# Substitutions in an Antibody Fv Directed at a PadR Regulator

The target is the transcription regulator PadR N-terminal domain-containing protein.

Target sequence: MKISKELLKGSTSILLLSQLARGDLYGYELVKEIEKRSEGVFALKEGTLYPLLHALEAEQWVESYWSEQQGRKRKYYRITERGLKGLQEKKQEWQAYKVAVERVVGEGWA

Starting Fv, numbered sequentially along each chain: VH: QVQLVQSGAEVKKPGASVKVSCKASGYTFTGYFIHWVRQAPGQGLEWMGYIFPKNGLAKYNEKFKGKATMTSDTSASTAYMELSSLRSDDTAVYYCARALDLLYQYLAYWGQGTTVTVSS VL: DIVMTQSPSTLSASVGDRVTITCKASQSIDDALAWYQQKPGKAPKLLISDASTLQSGVPSRFSGSGSGTEFTLTISSLQPDDFATYFCQQVDSFPPTFGQGTKLEIK

Backbone model:
């Protein structure tokens, strides 16, 4: 079953921040971890991922640095203390949204 | 309602520079990427790069690094692209465009274009 | 860079014809494909996103299909307003690249 892209828009930043809260990652790793943990529901593309990472940097919720691994320079992303607070806020917002949706859909069947 | 209005046509000599403006209205300027696309006479479209106005960070097509500089002024809701060391092959129409949304960078809203002509 | 190759480069057709324009990507881009329409002296107009999602205000005679490496734009019954140049663009990877364009001319 495919999730609509409109529905996916609201959750993508939570996904990125939650994975970075587990450790610093570069873009390919982020995509792989999110895809793996969502069992393929969230398959982010480079053209989607990096604009969102840049937006999170603009909020100072993530930062980036270059590191060399296996002879390749890679740009790693790290969640900041501000980003951890932002993640917590987004989780609370998502929970409130989920509860509200369930009240309408689950109780009224629509 | 979303509107991008660009500065007027420019005629320049080789070696000069030009700064094209793109004034945005009808939406929260800092919430969306502004892209720059060029179209040389009789040619197709070429993506030059984008800027995120909230922090002024830009990403460039490698082809235009050193040629183009993208900036923004959030107080004026305006994005800028400066082209340096102009050559005759920089003659083109330059478009600014706003992405459809933050996640997907489809170019939904376009400025009217700015013609830059470089001739001796 | 991902190369986007459109065919045909020029297409002559009459009002009422069904036309199909093809765009091929040099590697898989899943459904990260847009179609734009451009008339002379005007900015491009986004017609279709995500290979098949019709944008608001775009007539239903336009449709898009495809995934992976091959995509089509179809106009089911050509109208006078549809004579223009059409571009595909991939947004899967940086830099997002355009096809070379297909000019649709009146026969």
């Amino acid at each position: 079953m495919k999730i609509s892209k409109e529905l996916l828009k609201g959750s993508t930043s939570i996904l990125l921040l939650s994975q970075l809260a587990r450790g610093d990652l570069y873009g390919y790793e982020l995509v792989k971890e999110i895809e793996k943990r969502s069992e393929g529901v969230f398959a982010l593309k480079e053209g989607t991922l990096y604009p969102l990472l840049h937006a999170l940097e603009a909020e100072q919720w993530v930062e980036s640095y270059w590191s060399e691994q296996q002879g390749r320079k890679r740009k790693y992303y790290r969640i900041t203390e501000r980003g951890l607070k932002g993640l917590q806020e987004k989780k609370q917002e998502w929970q409130a949204y989920k509860v509200a949706v369930e009240r309408v859909v689950g109780e009224g069947w629509a | 309602q979303v509107q991008l209005v660009q500065s007027g046509a420019e005629v320049k000599k080789p070696g000069a520079s030009v700064k094209v403006s793109c004034k945005a209205s009808g939406y929260t300027f800092t919430g969306y990427f502004i892209h720059w696309v060029r179209q040389a006479p009789g040619q197709g479209l070429e993506w030059m790069g984008y800027i995120f106005p909230k922090n002024g960070l830009a990403k460039y097509n490698e082809k235009f690094k050193g040629k183009a500089t993208m900036t923004s002024d959030t107080s004026a809701s305006t994005a800028y692209m400066e082209l340096s060391s102009l050559r005759s092959d920089d003659t083109a129409v330059y478009y600014c465009a706003r992405a459809l949304d933050l996640l997907y960078q489809y170019l939904a809203y376009w400025g009217q274009g700015t013609t830059v002509t470089v001739s001796s | 860079d991902i190369v986007m190759t459109q065919s045909p480069s020029t297409l002559s057709a009459s009002v009422g014809d069904r036309v199909t324009i093809t765009c091929k990507a040099s590697q898989s881009i899943d459904d990260a494909l847009a179609w734009y329409q451009q008339k002379p002296g005007k900015a491009p107009k986004l017609l279709i996103s995500d290979a098949s999602t019709l944008q608001s205000g775009v007539p239903s005679r336009f449709s898009g299909s495809g995934s992976g490496t091959e995509f089509t734009l179809t106009i089911s019954s050509l109208q006078p307003d549809d004579f223009a140049t059409y571009f595909c663009q991939q947004v899967d990877s940086f830099p997002p690249t355009f096809g070379q364009g297909t000019k649709l001319e009146i026969k």

All structures and outcomes described here are model predictions, untested by measurement.

## The heavy-chain loops and the charged contacts

Trial 1 makes heavy p.Lys54Tyr in CDR-H2, where the lysine lies against target Ala58 and Glu59 and forms a salt bridge with the latter. Introducing it brings a decline in predicted binding, so the starting design remains the running best. The variant cannot be placed reliably on the target, but the likely cost is the charge pair, which neutral tyrosine cannot supply.

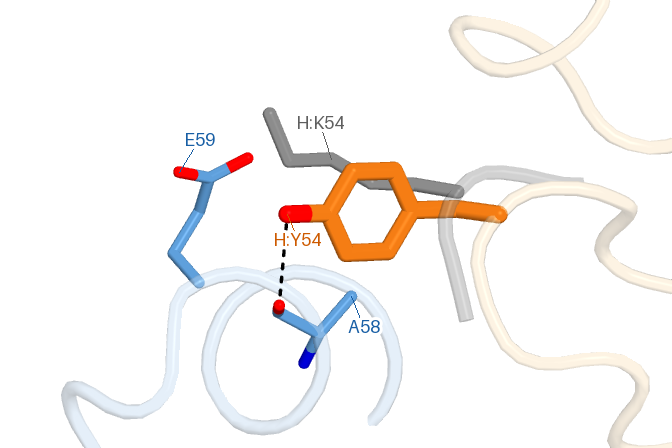
Heavy p.Lys54Tyr is shown with the old side chain in gray, the new one in orange, and target Ala58 and Glu59 in blue. These views use one predicted model apiece and draw its polar contacts as dashes; the text counts only contacts that most of the models share.

Trial 2, heavy p.Lys54Tyr/light p.Asp50Gln, repeats that substitution and also replaces the CDR-L2 aspartate that bridges to target Lys5. Against the target, this variant is predicted to perform worse than the running best. Its contacts are uncertain. Removing a charged partner from each chain plausibly weakens the attraction, although the share due to light Gln50 is not isolated.

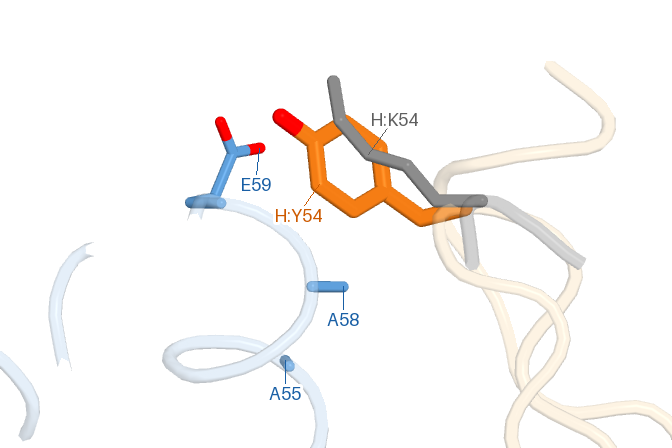
Heavy p.Lys54Tyr, with the variant laid onto the earlier design's pose, appears beside target Ala55, Ala58 and Glu59.

Trial 3 tests heavy p.Phe33Met in CDR-H1, replacing a ring that rests on target Pro51 and His54. In the model, the substitution seems to diminish affinity. No dependable arrangement emerges, though flexible methionine may be a poor match for the two target rings.

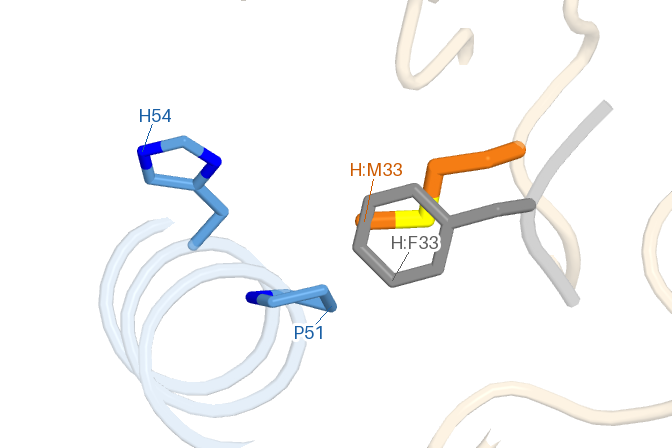
Heavy p.Phe33Met is shown with target Pro51 and His54.

Trial 4 is heavy p.Phe52Asp/light p.Ser93Arg. The CDR-H2 phenylalanine covers target Ala55 and Ala58, while the CDR-L3 serine only grazes target Glu46 and Gly47. The variant is expected to engage the target less strongly than the running best does, and its placement is unresolved. A carboxylate would probably be costly to bury against alanines, but the two substitutions cannot be judged separately.

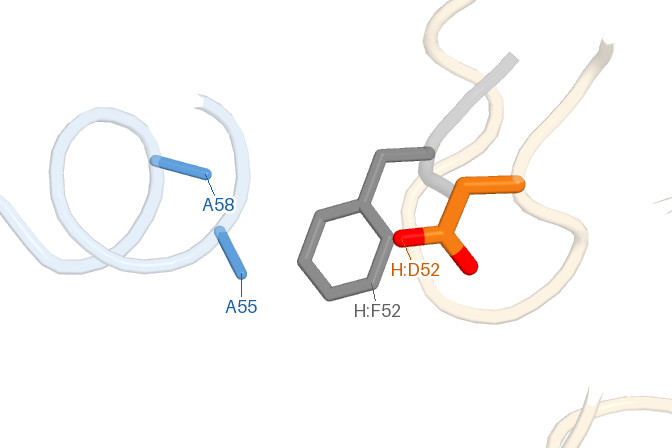
Heavy p.Phe52Asp is drawn beside target Ala55 and Ala58.

Trial 5, light p.Asp30Thr, alters a CDR-L1 residue that touches target Lys45 and pairs with its charge. Where this substitution is made, computed affinity slips. The model gives no trustworthy position for the threonine, whose hydroxyl is presumably a poor replacement for a carboxylate beside lysine.

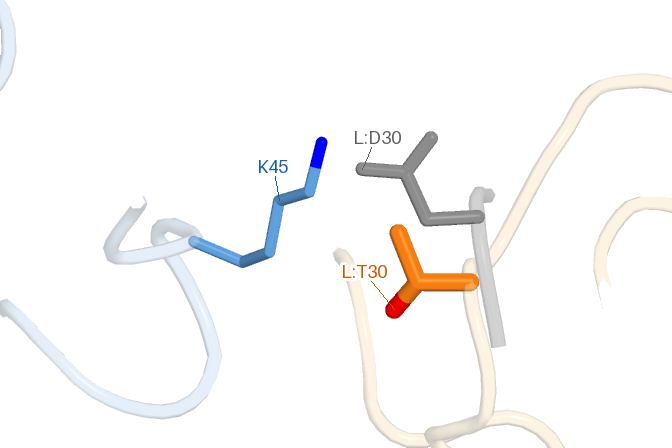
Light p.Asp30Thr appears with target Lys45.

Trial 6 makes heavy p.Gln105Tyr in CDR-H3, where the glutamine sits against target Pro51. Introducing the tyrosine yields a decline in modelled binding. Its contacts cannot be assigned. Aromatic rings often stack well on proline, but this site may lack room for one or may depend on the amide.

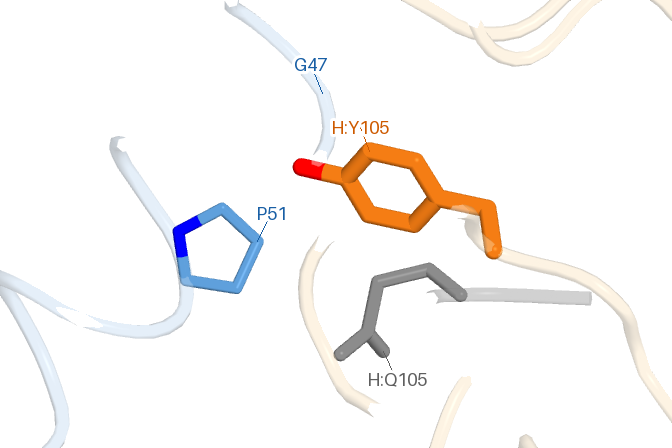
Heavy p.Gln105Tyr, with the variant superposed on the earlier design's pose, is shown near target Gly47 and Pro51.

Trial 7, heavy p.Asn55Val, changes a CDR-H2 residue in contact with target Ala58. Against the target, the variant's predicted performance falls below that of the running best. No reliable complex is available to explain this. One possibility is that β-branched valine resists a loop conformation that asparagine adopts easily.

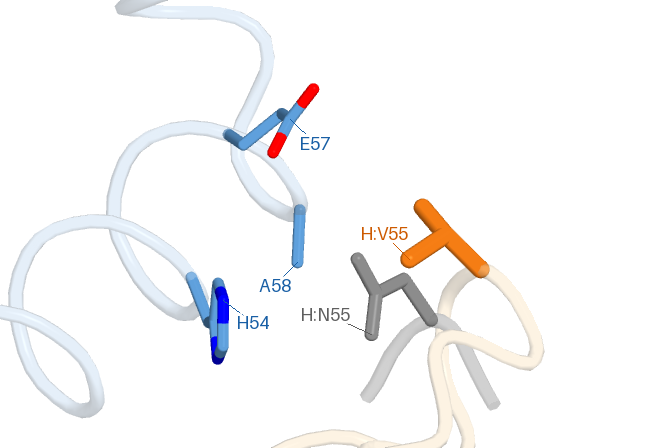
Heavy p.Asn55Val is drawn with target His54, Glu57 and Ala58.

Trial 8 is heavy p.Lys59Arg/p.Leu102Tyr. The CDR-H2 lysine has no persistent target contact, whereas the CDR-H3 leucine meets target Ala55. Together the substitutions seem to diminish predicted affinity, and the bound geometry is uncertain. The larger tyrosine could crowd the target helix, though the arginine may also contribute.

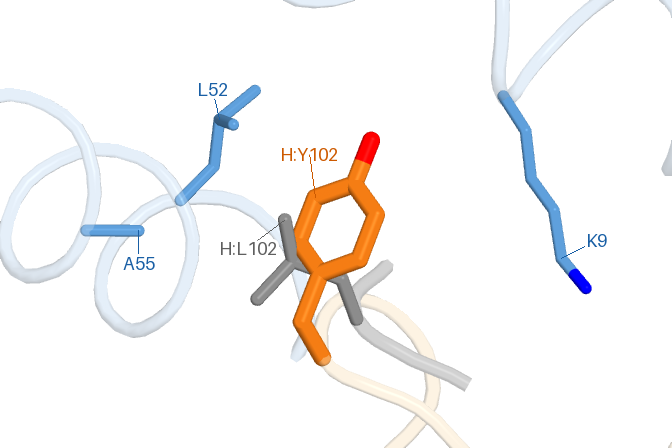
Heavy p.Leu102Tyr appears beside target Lys9, Leu52 and Ala55.

Trial 9 returns to the glutamine on target Pro51 with heavy p.Gln105Met. As modelled, this variant engages the target less strongly than the running best, which is still the starting design. Its contacts are undetermined. Since methionine is close to glutamine in size, loss of the polar amide would explain both this result and the tyrosine result better than bulk alone.

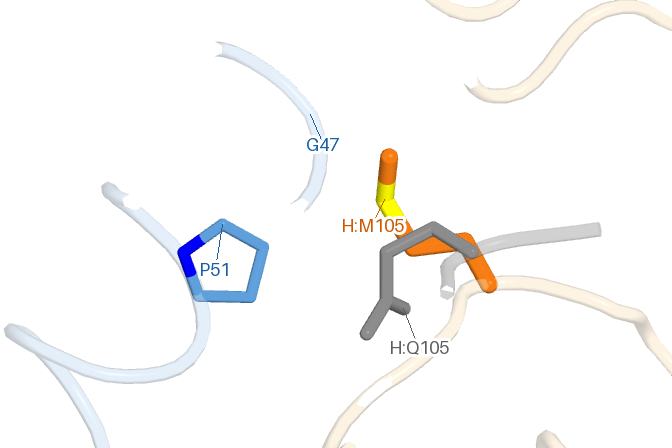
Heavy p.Gln105Met is shown with target Gly47 and Pro51.

## Around target Lys5 and Ala58

Trial 10 makes light p.Ala32Asp in CDR-L1, where the alanine has no lasting contact with the target. With this substitution, predicted affinity climbs, and the variant becomes the running best. The aspartate forms a salt bridge with target Lys5, and heavy Tyr106 gains a hydrogen bond to the same lysine. Light Asp31 and Asp50 already pair with it, so the added carboxylate probably reinforces an acidic pocket around its amino group.

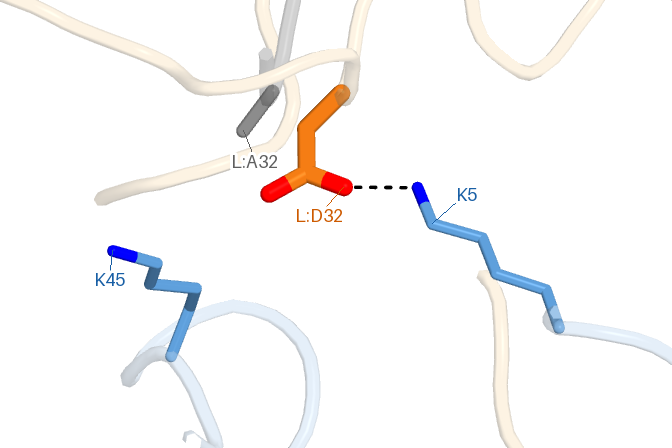
Light p.Ala32Asp is drawn with target Lys5 and Lys45.

Trial 11 tests heavy p.Phe52Met, replacing a ring that in the running best touches target His54, Ala55 and Ala58. Introducing methionine brings an improvement in predicted binding, and it is carried forward. The new side chain rests on target Ala58. This narrower contact does not itself explain the gain, although a flexible nonpolar chain may settle against the helix more easily than a rigid ring.

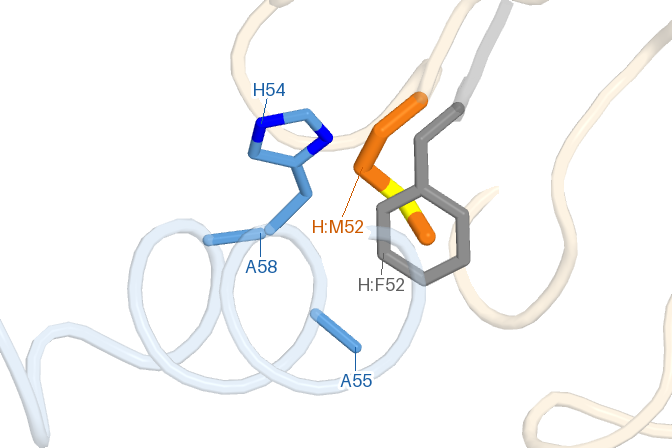
Heavy p.Phe52Met appears with target His54, Ala55 and Ala58.

Trial 12, heavy p.Tyr104Phe, removes the hydroxyl from a CDR-H3 residue lying against target Lys5 and Thr48. The variant is predicted to perform on par with the running best and is not retained. Phenylalanine keeps the contact with target Lys5 but not Thr48, while heavy Leu103 picks up target Leu52. The hydroxyl appears to contribute little overall.

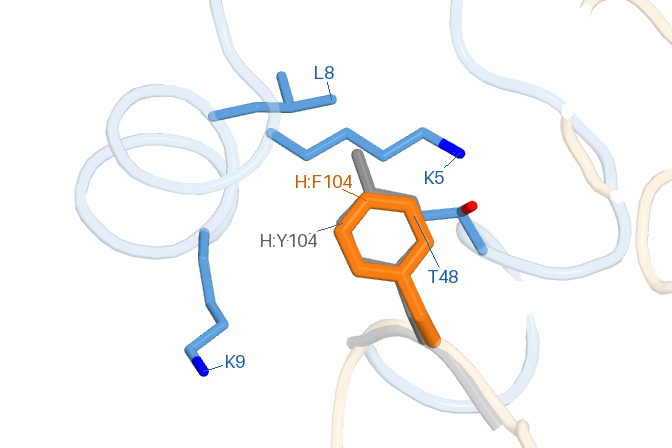
Heavy p.Tyr104Phe is shown among target Lys5, Leu8, Lys9 and Thr48.

## The CDR3 loops and the surface around target Gly47

Trial 13 is light p.Ser93Arg/p.Pro96Phe in CDR-L3. The serine only brushes target Glu46 and Gly47, and the proline makes no stable target contact. The pair seems to enhance modelled affinity and joins the running best. Light Arg93 now lies against target Glu46, without a predicted salt bridge, and light Phe96 covers target Gly47. Light Phe94 exchanges target Gly47 for Tyr50, while heavy Lys59 loses a contact it had acquired with target His54. Glycine leaves room for a ring to approach the backbone, so fuller packing is a plausible cause, but neither substitution can be credited alone.

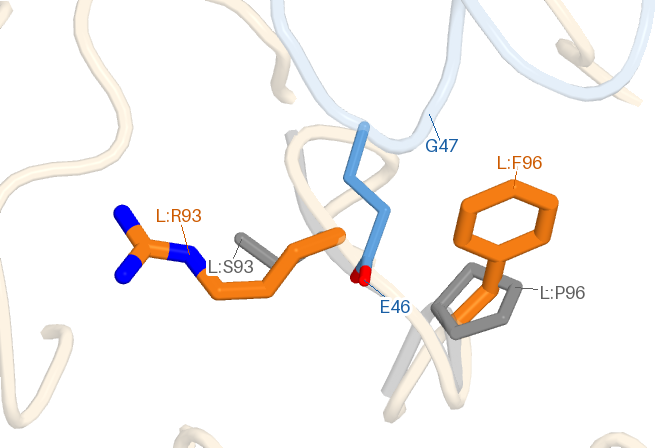
Light p.Ser93Arg/p.Pro96Phe is drawn with target Glu46 and Gly47.

Trial 14 repeats heavy p.Tyr104Phe in this new background, where the tyrosine still meets target Lys5 and Thr48. The variant is expected to engage the target about as strongly as the running best does, so tyrosine stays. The phenylalanine touches target Lys5, Leu8, Lys9 and Thr48, and heavy Leu103 also reaches target Leu8. The wider contact brings no evident benefit, and the hydroxyl again looks dispensable.

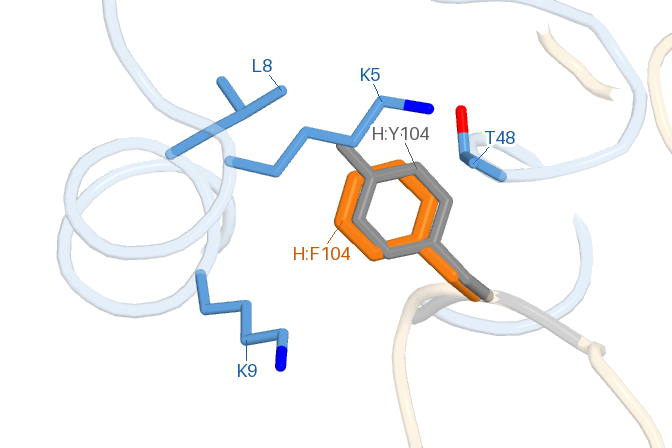
Heavy p.Tyr104Phe appears beside target Lys5, Leu8, Lys9 and Thr48.

Trial 15 is heavy p.Phe33Gln/light p.Val91Thr. The phenylalanine rests on target Pro51 and His54, and the CDR-L3 valine skims target Gly47. Where both substitutions are made, predicted affinity is roughly preserved, and neither is adopted. Heavy Gln33 forms a hydrogen bond to the backbone of target Pro51, light Thr91 remains at the margin of target Gly47, and heavy Met52 gains contact with target His54. The hydrogen bond may offset the lost ring in a way that methionine in trial 3 cannot, although the background and the accompanying substitution complicate that comparison.

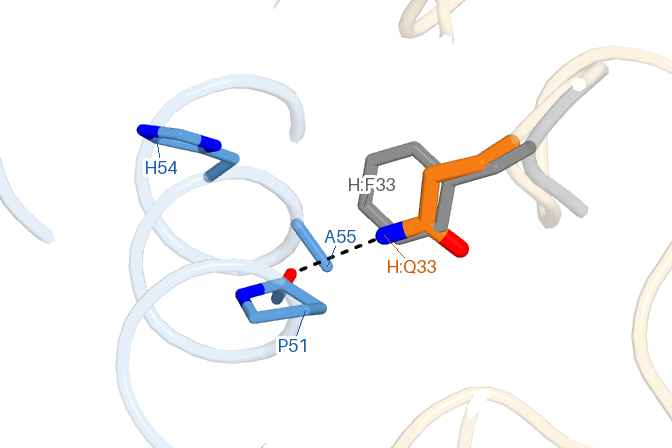
Heavy p.Phe33Gln is shown with target Pro51, His54 and Ala55.

Trial 16, heavy p.Leu103Glu, replaces a CDR-H3 leucine nestled among target Lys9, Thr12, Thr48 and Leu52. Introducing it produces no appreciable shift in computed binding, and the running best stands. The glutamate lies along target Lys9 and Leu52 and accepts a hydrogen bond from the backbone of target Gly10. This polar interaction may compensate for the packing lost at the threonines.

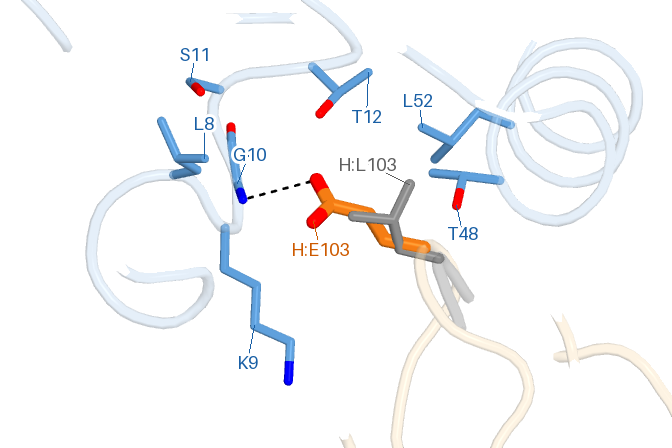
Heavy p.Leu103Glu is drawn among target residues including Lys9, Gly10, Thr12, Thr48 and Leu52.

Trial 17 makes light p.Phe94Arg. This CDR-L3 phenylalanine contacts target Glu46, Tyr50 and Pro51 and has a backbone hydrogen bond to the glutamate. Against the target, the variant is predicted to perform far worse than the running best, and it is set aside. No credible bound arrangement is found. Arginine probably cannot reproduce the ring's fit against tyrosine and proline, even with an opposite charge nearby.

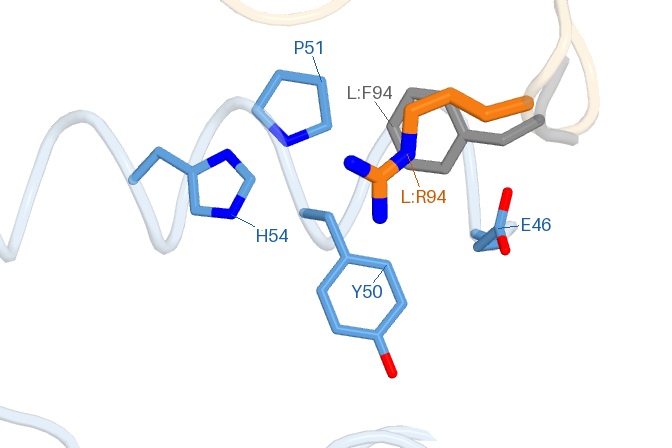
Light p.Phe94Arg appears with target Glu46, Tyr50, Pro51 and His54.

## The interface as a whole

The best design overall is that of trial 13, carrying heavy p.Phe52Met and light p.Ala32Asp/p.Ser93Arg/p.Pro96Phe. It is predicted to bind far better than the starting design, with moderate confidence in the modelled interface.

Final sequence: VH: QVQLVQSGAEVKKPGASVKVSCKASGYTFTGYFIHWVRQAPGQGLEWMGYIMPKNGLAKYNEKFKGKATMTSDTSASTAYMELSSLRSDDTAVYYCARALDLLYQYLAYWGQGTTVTVSS VL: DIVMTQSPSTLSASVGDRVTITCKASQSIDDDLAWYQQKPGKAPKLLISDASTLQSGVPSRFSGSGSGTEFTLTISSLQPDDFATYFCQQVDRFPFTFGQGTKLEIK

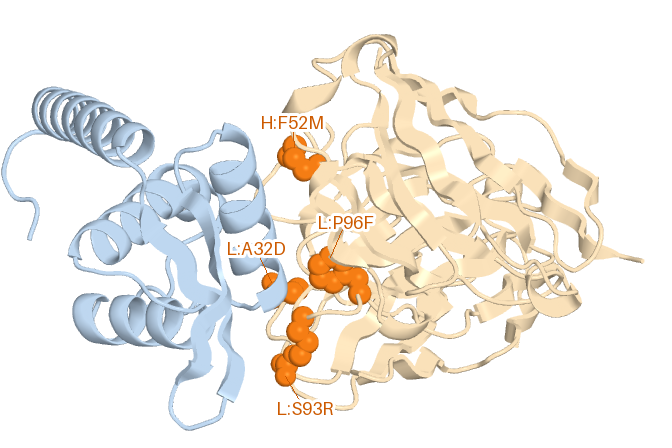
The final complex shows the target in pale blue, the binder in pale orange, and side chains that differ from the start as orange spheres.

The predictions favor complementary charges. Light Asp31, Asp32 and Asp50 surround target Lys5, and the first also reaches target Lys2. Light Asp30 and Asp92 pair with target Lys45, heavy Asp101 with target Lys9, and heavy Lys54 with target Glu59.

Along the helical surface from target Gly47 to Ala58, they favor uncharged side chains of suitable shape. Light Phe94 and heavy Phe33 and Tyr50 supply rings around target Pro51, heavy Met52 and Leu102 cover the target alanines, and amides are preferred at heavy Asn55 and Gln105. Light Arg93 and Phe96, facing target Glu46 and Gly47, are supported only as a pair. There is some latitude: heavy position 104 accepts phenylalanine, while heavy Glu103, and heavy Gln33 alongside light Thr91, are tolerated with hydrogen bonds to the target backbone.

The predictions argue against removing established salt bridges, exchanging those amides for more hydrophobic groups, or placing methionine at heavy position 33. Less certainly, they disfavor an acid at heavy position 52 and added bulk at heavy position 102. Most strongly, they disfavor trading the ring of light Phe94 for arginine.